Let's begin with the surface our binder covers on ykhA, a putative acyl-CoA thioester hydrolase from Bacillales. One side is a stretch of strands that mixes hydrophobic and charged side chains, and beside it runs a highly charged helical segment. The binder is a nanobody of 117 residues. Every structure and binding outcome here is a computational prediction rather than a measurement.

Target sequence: MLAYIDEIAAITAMKHAKGLVVTASIDSVDFLSAAHVGDILEIESIVSSTGRSSMEVYVRVVSRNIETGEEKLTTESFVTMVAVNEEGKPVPVPAIYPETDEEKRLFETGPARREHRKQKRALPH

Starting nanobody: QVQLVESGGGLVQSGDSLRLSCTASGRSISTLSMGWYRQAPGKRRELVADIMALGMANYADSVKGRFTISRDNTKDTVYLQMNSLKPEDTAVYYCNALSWREDTSYWGKGTQVTVSS

Structure prediction before any mutation:
């Protein structure tokens, strides 16, 4: 699951940056009892906030029962991607323009999540 | 479709604590992102804290370490524990619910919190 989340976030980030990206961090929460054999897993992603060269990608995994159409949210994740040039150096990314209520909430809360991630990296485990 | 009712506001002194509650009716909050906003007179409404459906919480810098958001899906209730209150926390506090599936927000009518020095 985590490898799929990283892969989808990378594709989404590459489309936004129109270039190479690297994964800086993954923060996720799973709801372990949601998926059964025969369910369809749908992975949805959007760029939720940006820094200068960084992109935060919100990824959610939804299970859907084919027969009933019932959907359950199984995973929410934030993946931090950094746009880089061919030498691996950070490059700027385009701004985002949130339109839906969800996009606006994700954008509004992005700075707090980014600052929290910086504090976690500064502290030893 | 979702009705949100806030409670727990009031007048307190600097350094005191309050716990706000927001109870939803009309549907379960288990798939909703929940949040608390506040608006002081003459200021823009601002996000105080939110908690996503699966439990990720975020806080405004001005309240980190003092406020805690939590949810109890069995009671369809979200809480805001507000500790070490300051006069600048004085505002009407609004509960918000966001449905990503319907791309719709729901708002409560608000509860007043007043912190005197």
């Amino acid at each position: 699951m985590l490898a799929y989340i990283d892969e989808i976030a990378a594709i989404t980030a590459m489309k936004h940056a129109k270039g190479l990206v690297v994964t800086a961090s993954i923060d996720s929460v799973d709801f372990l009892s949601a998926a059964h054999v025969g369910d369809i897993l749908e992975i949805e992603s959007i760029v939720s906030s940006t820094g200068r060269s960084s992109m935060e990608v919100y990824v959610r995994v939804v299970s859907r029962n084919i027969e009933t159409g019932e959907e359950k949210l199984t995973t929410e994740s934030f993946v931090t991607m950094v746009a880089v040039n061919e030498e691996g150096k950070p490059v700027p990314v385009p701004a985002i323009y949130p339109e839906t209520d969800e996009e606006k909430r994700l954008f509004e809360t992005g700075p707090a999540r980014r600052e929290h991630r910086k504090q976690k990296r500064a502290l030893p485990h | 479709q979702v009705q949100l009712v806030e409670s727990g506001g009031g007048l307190v002194q600097s350094g005191d604590s309050l716990r706000l509650s927001c109870t939803a009716s009309g549907r379960s909050i288990s798939t909703l992102s929940m949040g608390w906003y506040r608006q002081a007179p003459g200021k823009r409404r601002e996000l105080v804290a939110d908690i996503m459906a699966l439990g990720m919480a975020n806080y405004a810098d001005s309240v980190k370490g003092r406020f805690t958001i939590s949810r109890d899906n069995t009671k369809d209730t979200v809480y805001l524990q507000m500790n070490s209150l300051k006069p600048e926390d004085t505002a009407v506090y609004y509960c918000n619910a966001l449905s990503w599936r319907e791309d719709t927000s729901y708002w409560g009518k608000g509860t007043q919190v007043t912190v005197s020095s």

Numbering runs sequentially along each chain, without an antibody scheme. At the start, the binder's CDR2 lies across the strands, while CDR3 reaches from the strands to the helix. The binder's Y37, D50, N96 and L98 gather around target R105. Mutations are always in the binder, and each trial is built on and compared with the best design so far, which we call the baseline.

## Trial 1: Three changes in CDR3

For N96→K, D103→S and T104→S together, predicted binding is much lower. The variant cannot be placed reliably, so we reason from the old contacts. The binder's N96 hydrogen-bonds to target R105, which a lysine might repel, and its D103 bonds to the backbone of target D101 and E102, which serine might not reach. We keep the starting design.

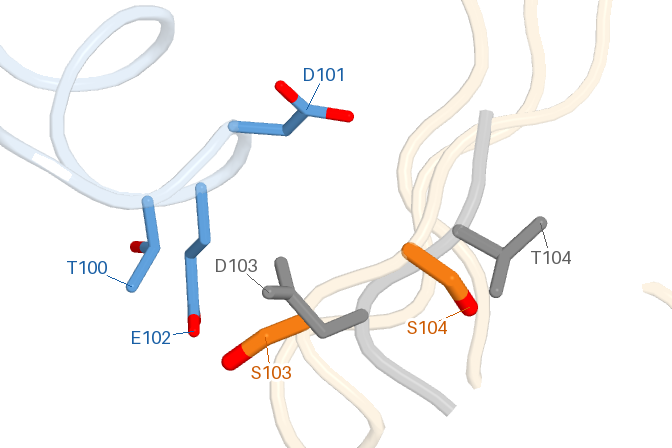
D103→S and T104→S, with old side chains in gray, new ones in orange, and target T100, D101 and E102 in blue. Only one of the repeated predictions is pictured each time, with dashes for its possible hydrogen bonds; a bond that most other predictions lack is treated as absent in the text.

## Trial 2: Lysine at 104

There is reason to expect that T104→K makes binding stronger. Threonine and lysine both merely graze target D101, so direct contacts don't explain the gain. A positive charge may simply suit this acidic end of the helix. K104 joins the baseline.

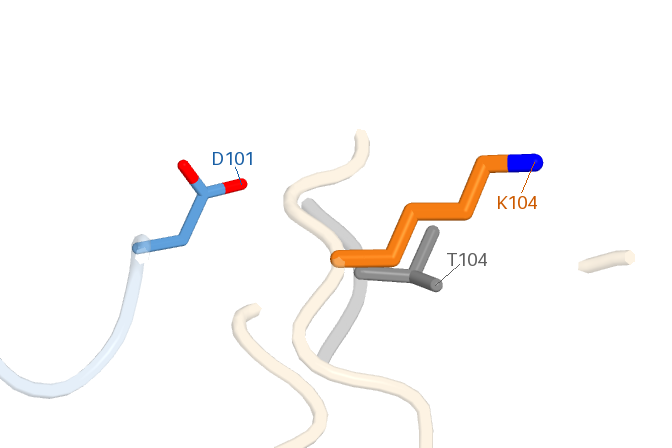
T104→K beside target D101.

## Trial 3: Tyrosine at 105

Applied to the baseline, S105→Y is predicted to disfavor binding. The serine makes a backbone hydrogen bond to target D101; the tyrosine rests against target D101 and R105 but lacks that bond. The added surface may not repay the loss, and serine stays.

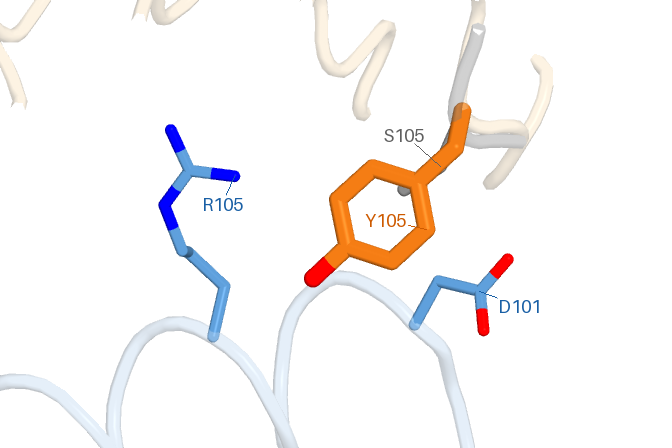
S105→Y with target D101 and R105.

## Trial 4: Positions 33, 53 and 58

Benchmarked against the baseline, the variant with S33→T, A53→R and N58→Y ranks about equally for predicted binding. Position 33 remains marginal. The new tyrosine, unlike the loosely engaged asparagine, hydrogen-bonds to target D27 and lies against F78, A112, R113 and H116. The arginine adds a salt bridge to target E76 but approaches the positive R60. Gains and costs may cancel, and we carry nothing forward.

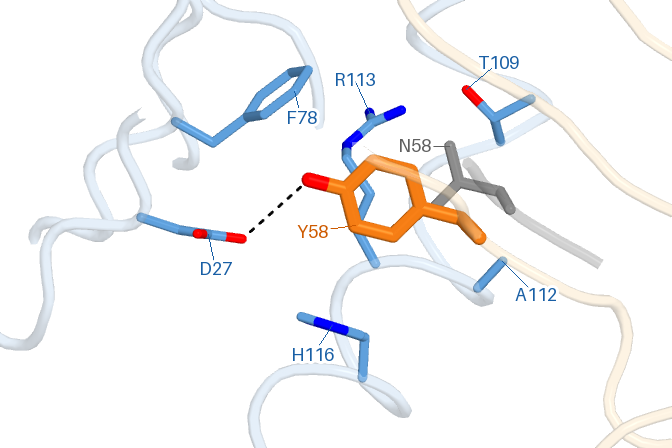
N58→Y among target D27, F78, A112, R113 and H116.

## Trial 5: Positions 59 and 98

With Y59→R and L98→Q, the modelled interaction loses strength. Either residue at 59 only brushes target A112. Leucine at 98 spans target D101, E102 and R105, whereas glutamine keeps just E102, and the binder's D50 loses its salt bridge to R105. A looser hold on that arginine is a plausible cause. The baseline stands.

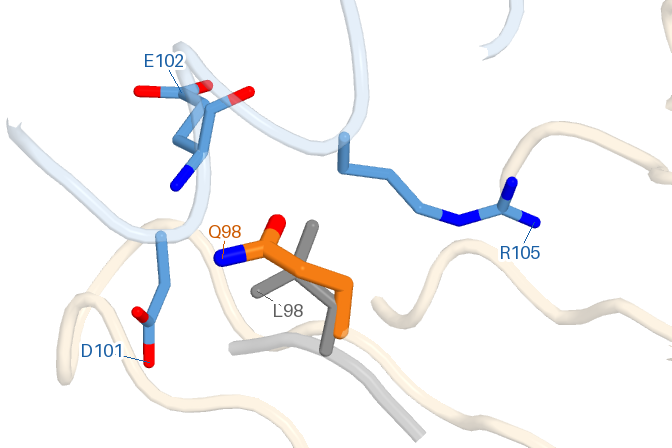
L98→Q against target D101, E102 and R105.

## Trial 6: Positions 54, 58 and 98

For L54→F, N58→H and L98→D, computed binding is far lower, and no dependable complex emerges. Phenylalanine might crowd the leucine's seat among target V29, L73, T75 and E76, while aspartate at 98 would face the acidic target D101 and E102. We can't separate these effects, and all three mutations are dropped.

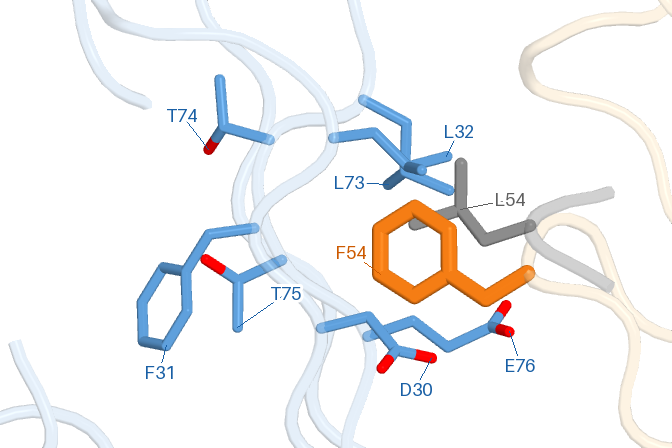
L54→F near target F31, L73, T75 and E76.

## Trial 7: Arginine at 100

We have reason to expect that W100→R makes binding much weaker. The tryptophan lies over target R60 and V62; with arginine, the binder's placement becomes uncertain. An aromatic face suits both a cation and a hydrophobic neighbor, so the swap probably trades good packing for repulsion. Tryptophan stays.

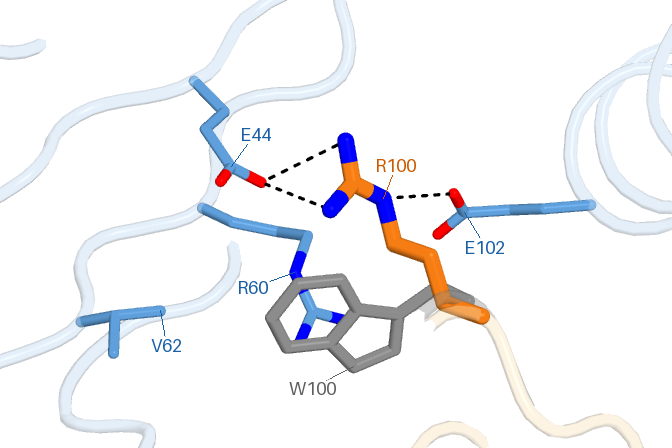
W100→R with target E44, R60, V62 and E102.

## Trial 8: Positions 33 and 103

Applied to the baseline, S33→R with D103→I strongly disfavors predicted binding. There is no trustworthy structure to inspect. Still, arginine at 33 would sit near target R105, and isoleucine cannot reproduce the aspartate's hydrogen bond to the backbone of target D101. Either could matter, and neither is kept.

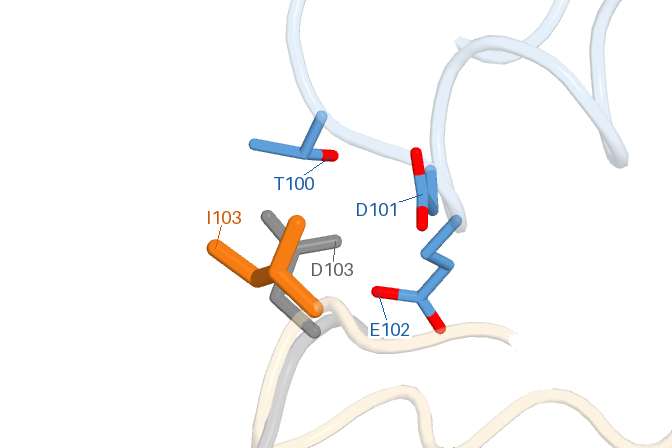
D103→I near target T100, D101 and E102, with the variant laid onto the earlier design's pose.

## Trial 9: Positions 50, 59 and 103

Set against the baseline, the variant with D50→I, Y59→A and D103→R ranks far lower for predicted binding. Isoleucine meets target T109 but gives up the salt bridge to R105, and alanine loses a faint contact with target A112. Arginine at 103 exchanges the bond to the target backbone for a salt bridge to target E102, close to the positive R60. The new contacts apparently don't compensate, so the baseline holds.

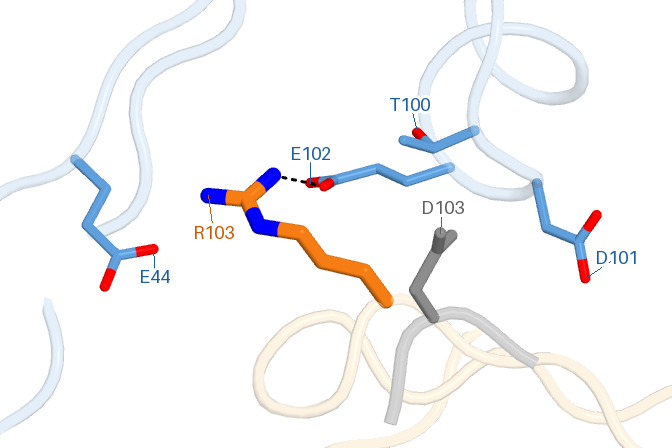
D103→R among target E44, T100, D101 and E102.

## Trial 10: Positions 33 and 58

With S33→N and N58→R, the modelled interaction loses a great deal of strength. Both original residues touch the target only lightly, and the variant has no reliable placement, so contacts tell us little. Repulsion between the new arginine and target R113 is one possibility. We discard the pair.

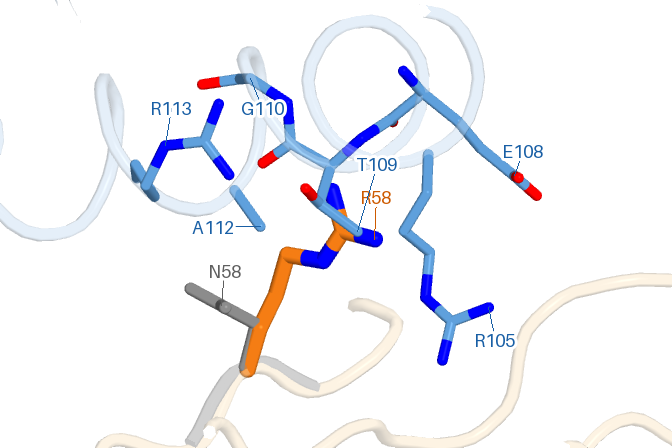
N58→R near target T109, A112 and R113, with the variant superimposed on the earlier design's pose.

## Trial 11: Lysine at 105

For S105→K, expected binding is much lower. The serine has its backbone bond to target D101, but the lysine's contacts can't be read with confidence. Notice that lysine helps one position earlier; here it may come too near target R105. We keep serine.

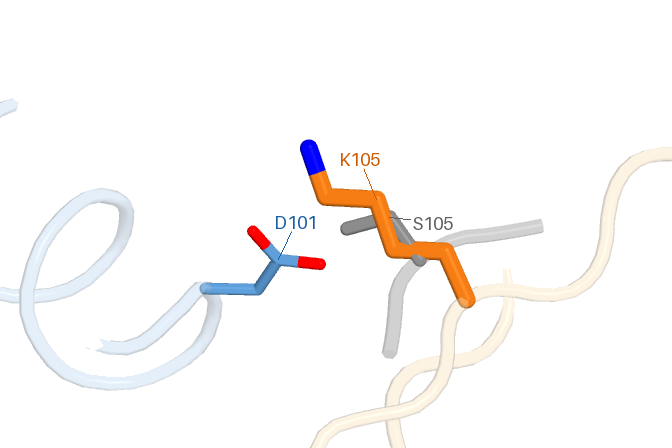
S105→K beside target D101.

## Trial 12: Three tyrosines

There is reason to expect that L32→Y, N58→Y and S105→Y together make binding stronger. Position 32 has no lasting target contact before or after. Tyrosine at 58 again reaches target D27, F78, A112, R113 and H116, bridging strands and helix. Tyrosine at 105 now keeps the backbone bond to target D101 and adds hydrogen bonds to E108 and the R105 backbone.

That same mutation was unfavorable alone, so context seems to matter. All three enter the baseline.

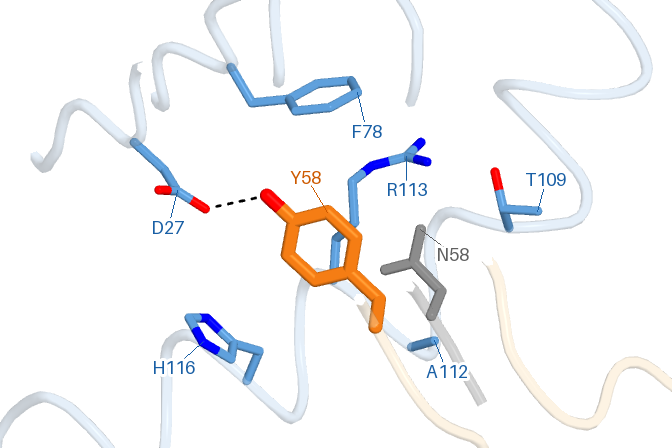
N58→Y with target D27, F78, T109, A112, R113 and H116.

## Trial 13: Revisiting 58 and 105

Applied to this baseline, Y58→N with Y105→S is predicted to disfavor binding. Asparagine gives up target D27, F78 and H116, serine retains only the backbone bond to target D101, and the binder's D50 loses its salt bridge. The binder's Y32 is still present, so it can't account for the previous gain by itself. Both tyrosines stay.

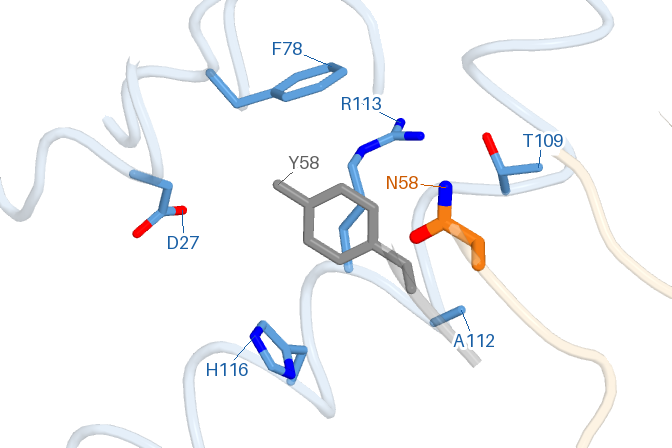
Y58→N among target D27, F78, A112, R113 and H116.

## Trial 14: Amides at 33 and 105

Benchmarked against the baseline, the variant with S33→Q and Y105→N ranks higher for predicted binding. Where serine just skims target R105, the longer glutamine lies against it and hydrogen-bonds to target T109. Asparagine at 105 makes little contact compared with tyrosine, but the binder's Y37 regains its hydrogen bond to target R105. A better enclosure of that arginine may explain the gain, though the credit belongs to the pair. Both are carried forward.

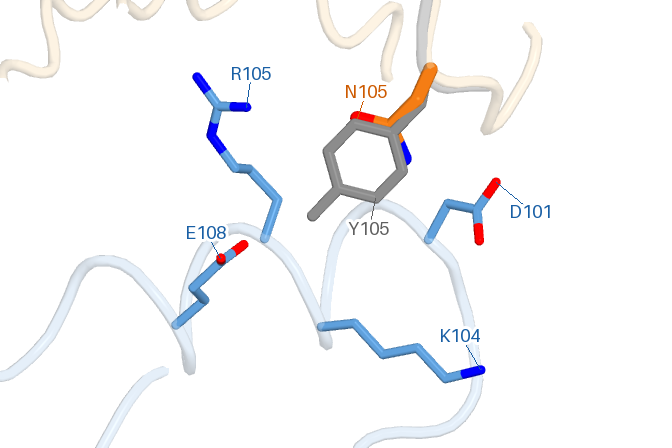
Y105→N near target D101, K104, R105 and E108.

## Trial 15: Positions 53, 58 and 98

With A53→E, Y58→D and L98→F, the computed interaction loses much of its strength, and the binding geometry is unresolved. Judging from the baseline, glutamate would sit by target E76, and aspartate would replace a broad ring with a negative charge near target D27. Phenylalanine might also fit the helix poorly. None is adopted.

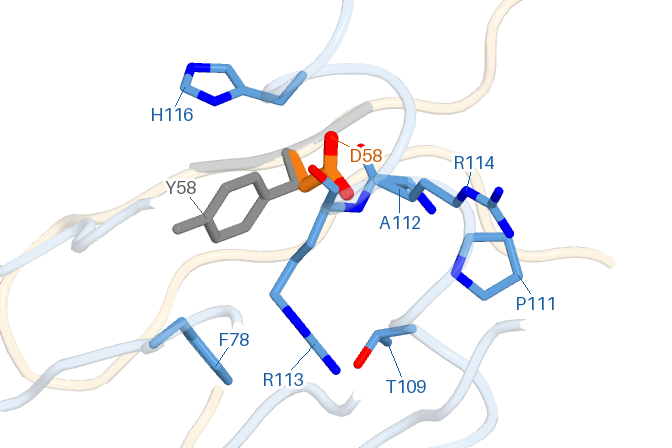
Y58→D near target F78, A112, R113 and H116, with the variant laid onto the earlier design's pose.

## Trial 16: Positions 53 and 103

For A53→V with D103→N, predicted binding is lower. Valine keeps the backbone bond to target E76 and adds contact with L73, while asparagine preserves the aspartate's contacts and removes a like charge beside target D101. These local changes don't explain the result, although the binder's Q33 does lose its bond to target T109. The baseline is unchanged.

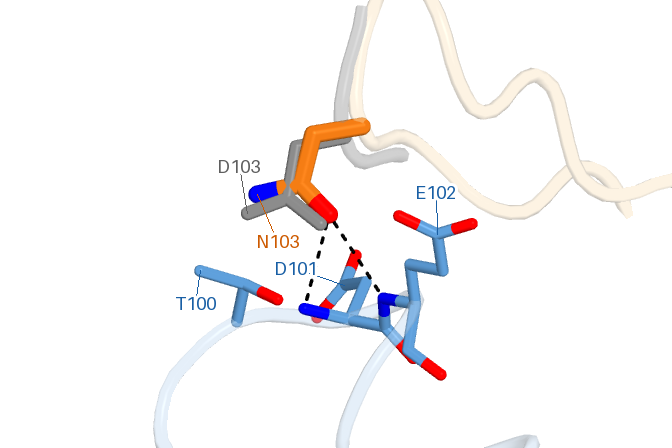
D103→N with target T100, D101 and E102.

## Trial 17: Positions 35, 54 and 98

We can expect G35→L, L54→G and L98→T together to make binding weaker. Leucine at 35 settles against target R105, as the binder's Q33 and Y37 lose their packing there. Threonine at 98 keeps the leucine's partners. Glycine at 54 holds the backbone bond to target E76 but abandons V29, F31, L73 and T75. That vacated patch is a likely contributor, and we keep the baseline.

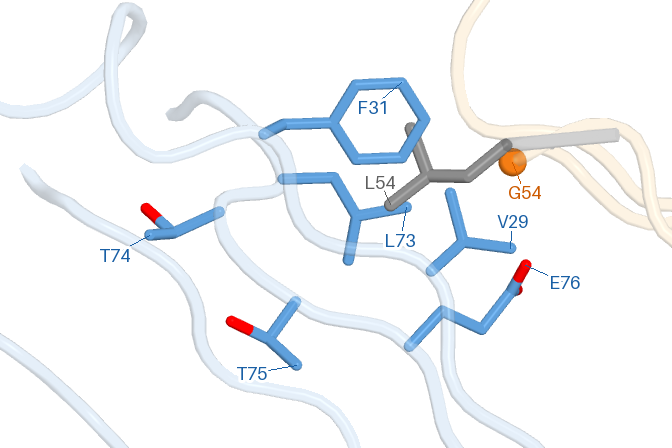
L54→G over target V29, F31, L73, T75 and E76.

## Trial 18: Positions 33 and 57

Applied to the baseline, Q33→F with A57→L strongly disfavors modelled binding. Phenylalanine meets target L106 in place of the glutamine's partners, R105 and T109, and leucine loses the alanine's glancing contact with target H116. The binder's A53 also loses its backbone bond to target E76, suggesting that the added bulk shifts CDR2. Neither mutation is kept.

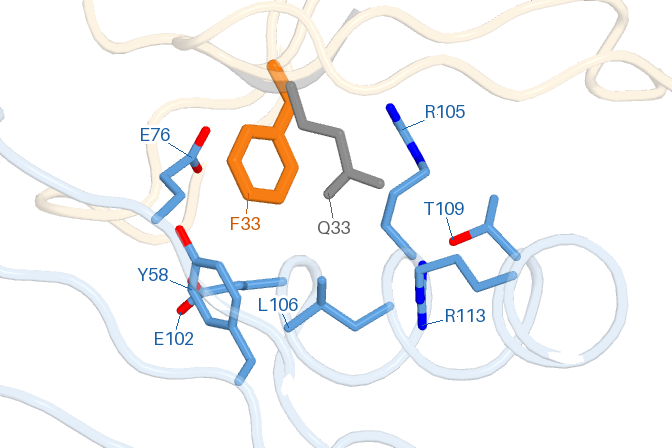
Q33→F near target E76, R105, L106 and T109.

## What this target wants

The best design is therefore the one from trial 14, carrying L32→Y, S33→Q, N58→Y, T104→K and S105→N. It ranks far above the start for predicted binding, and its interface is modelled with confidence.

Final nanobody: QVQLVESGGGLVQSGDSLRLSCTASGRSISTYQMGWYRQAPGKRRELVADIMALGMAYYADSVKGRFTISRDNTKDTVYLQMNSLKPEDTAVYYCNALSWREDKNYWGKGTQVTVSS

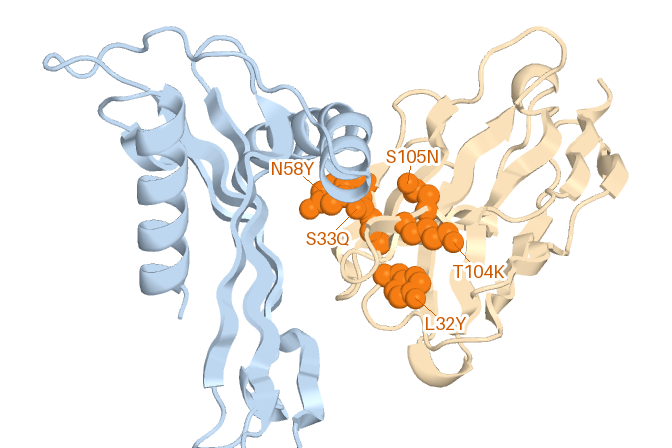
The whole final complex, with the target in pale blue, the binder in pale orange, and side chains that differ from the start as orange spheres.

On the helix, the predictions favor a mostly polar enclosure for target R105. The binder supplies an acid at 50, hydrogen-bonding side chains at Q33, Y37 and N96, and a leucine at 98. They also favor aspartate at 103, bonded to the target backbone where the helix begins, with lysine next to it at 104. Binder position 105 depends on context, and a modest polar residue serves in the best design.

On the strands, they favor hydrophobic cover from the binder's M52, L54 and M56, although the methionines were never varied, along with backbone bonds to target E76. Aromatic side chains flank this region: tryptophan at 100 over target R60 and V62, and tyrosine at 58 linking target D27 and F78 to the helix.

The clearest things to avoid, each tested alone, are arginine at 100 and lysine at 105. With less certainty, because the mutations came in groups, the predictions also discourage removing the acids at 50 and 103, stripping the side chain from 54, putting phenylalanine at 33, and placing either charge at 58 or new positive charge around target R105.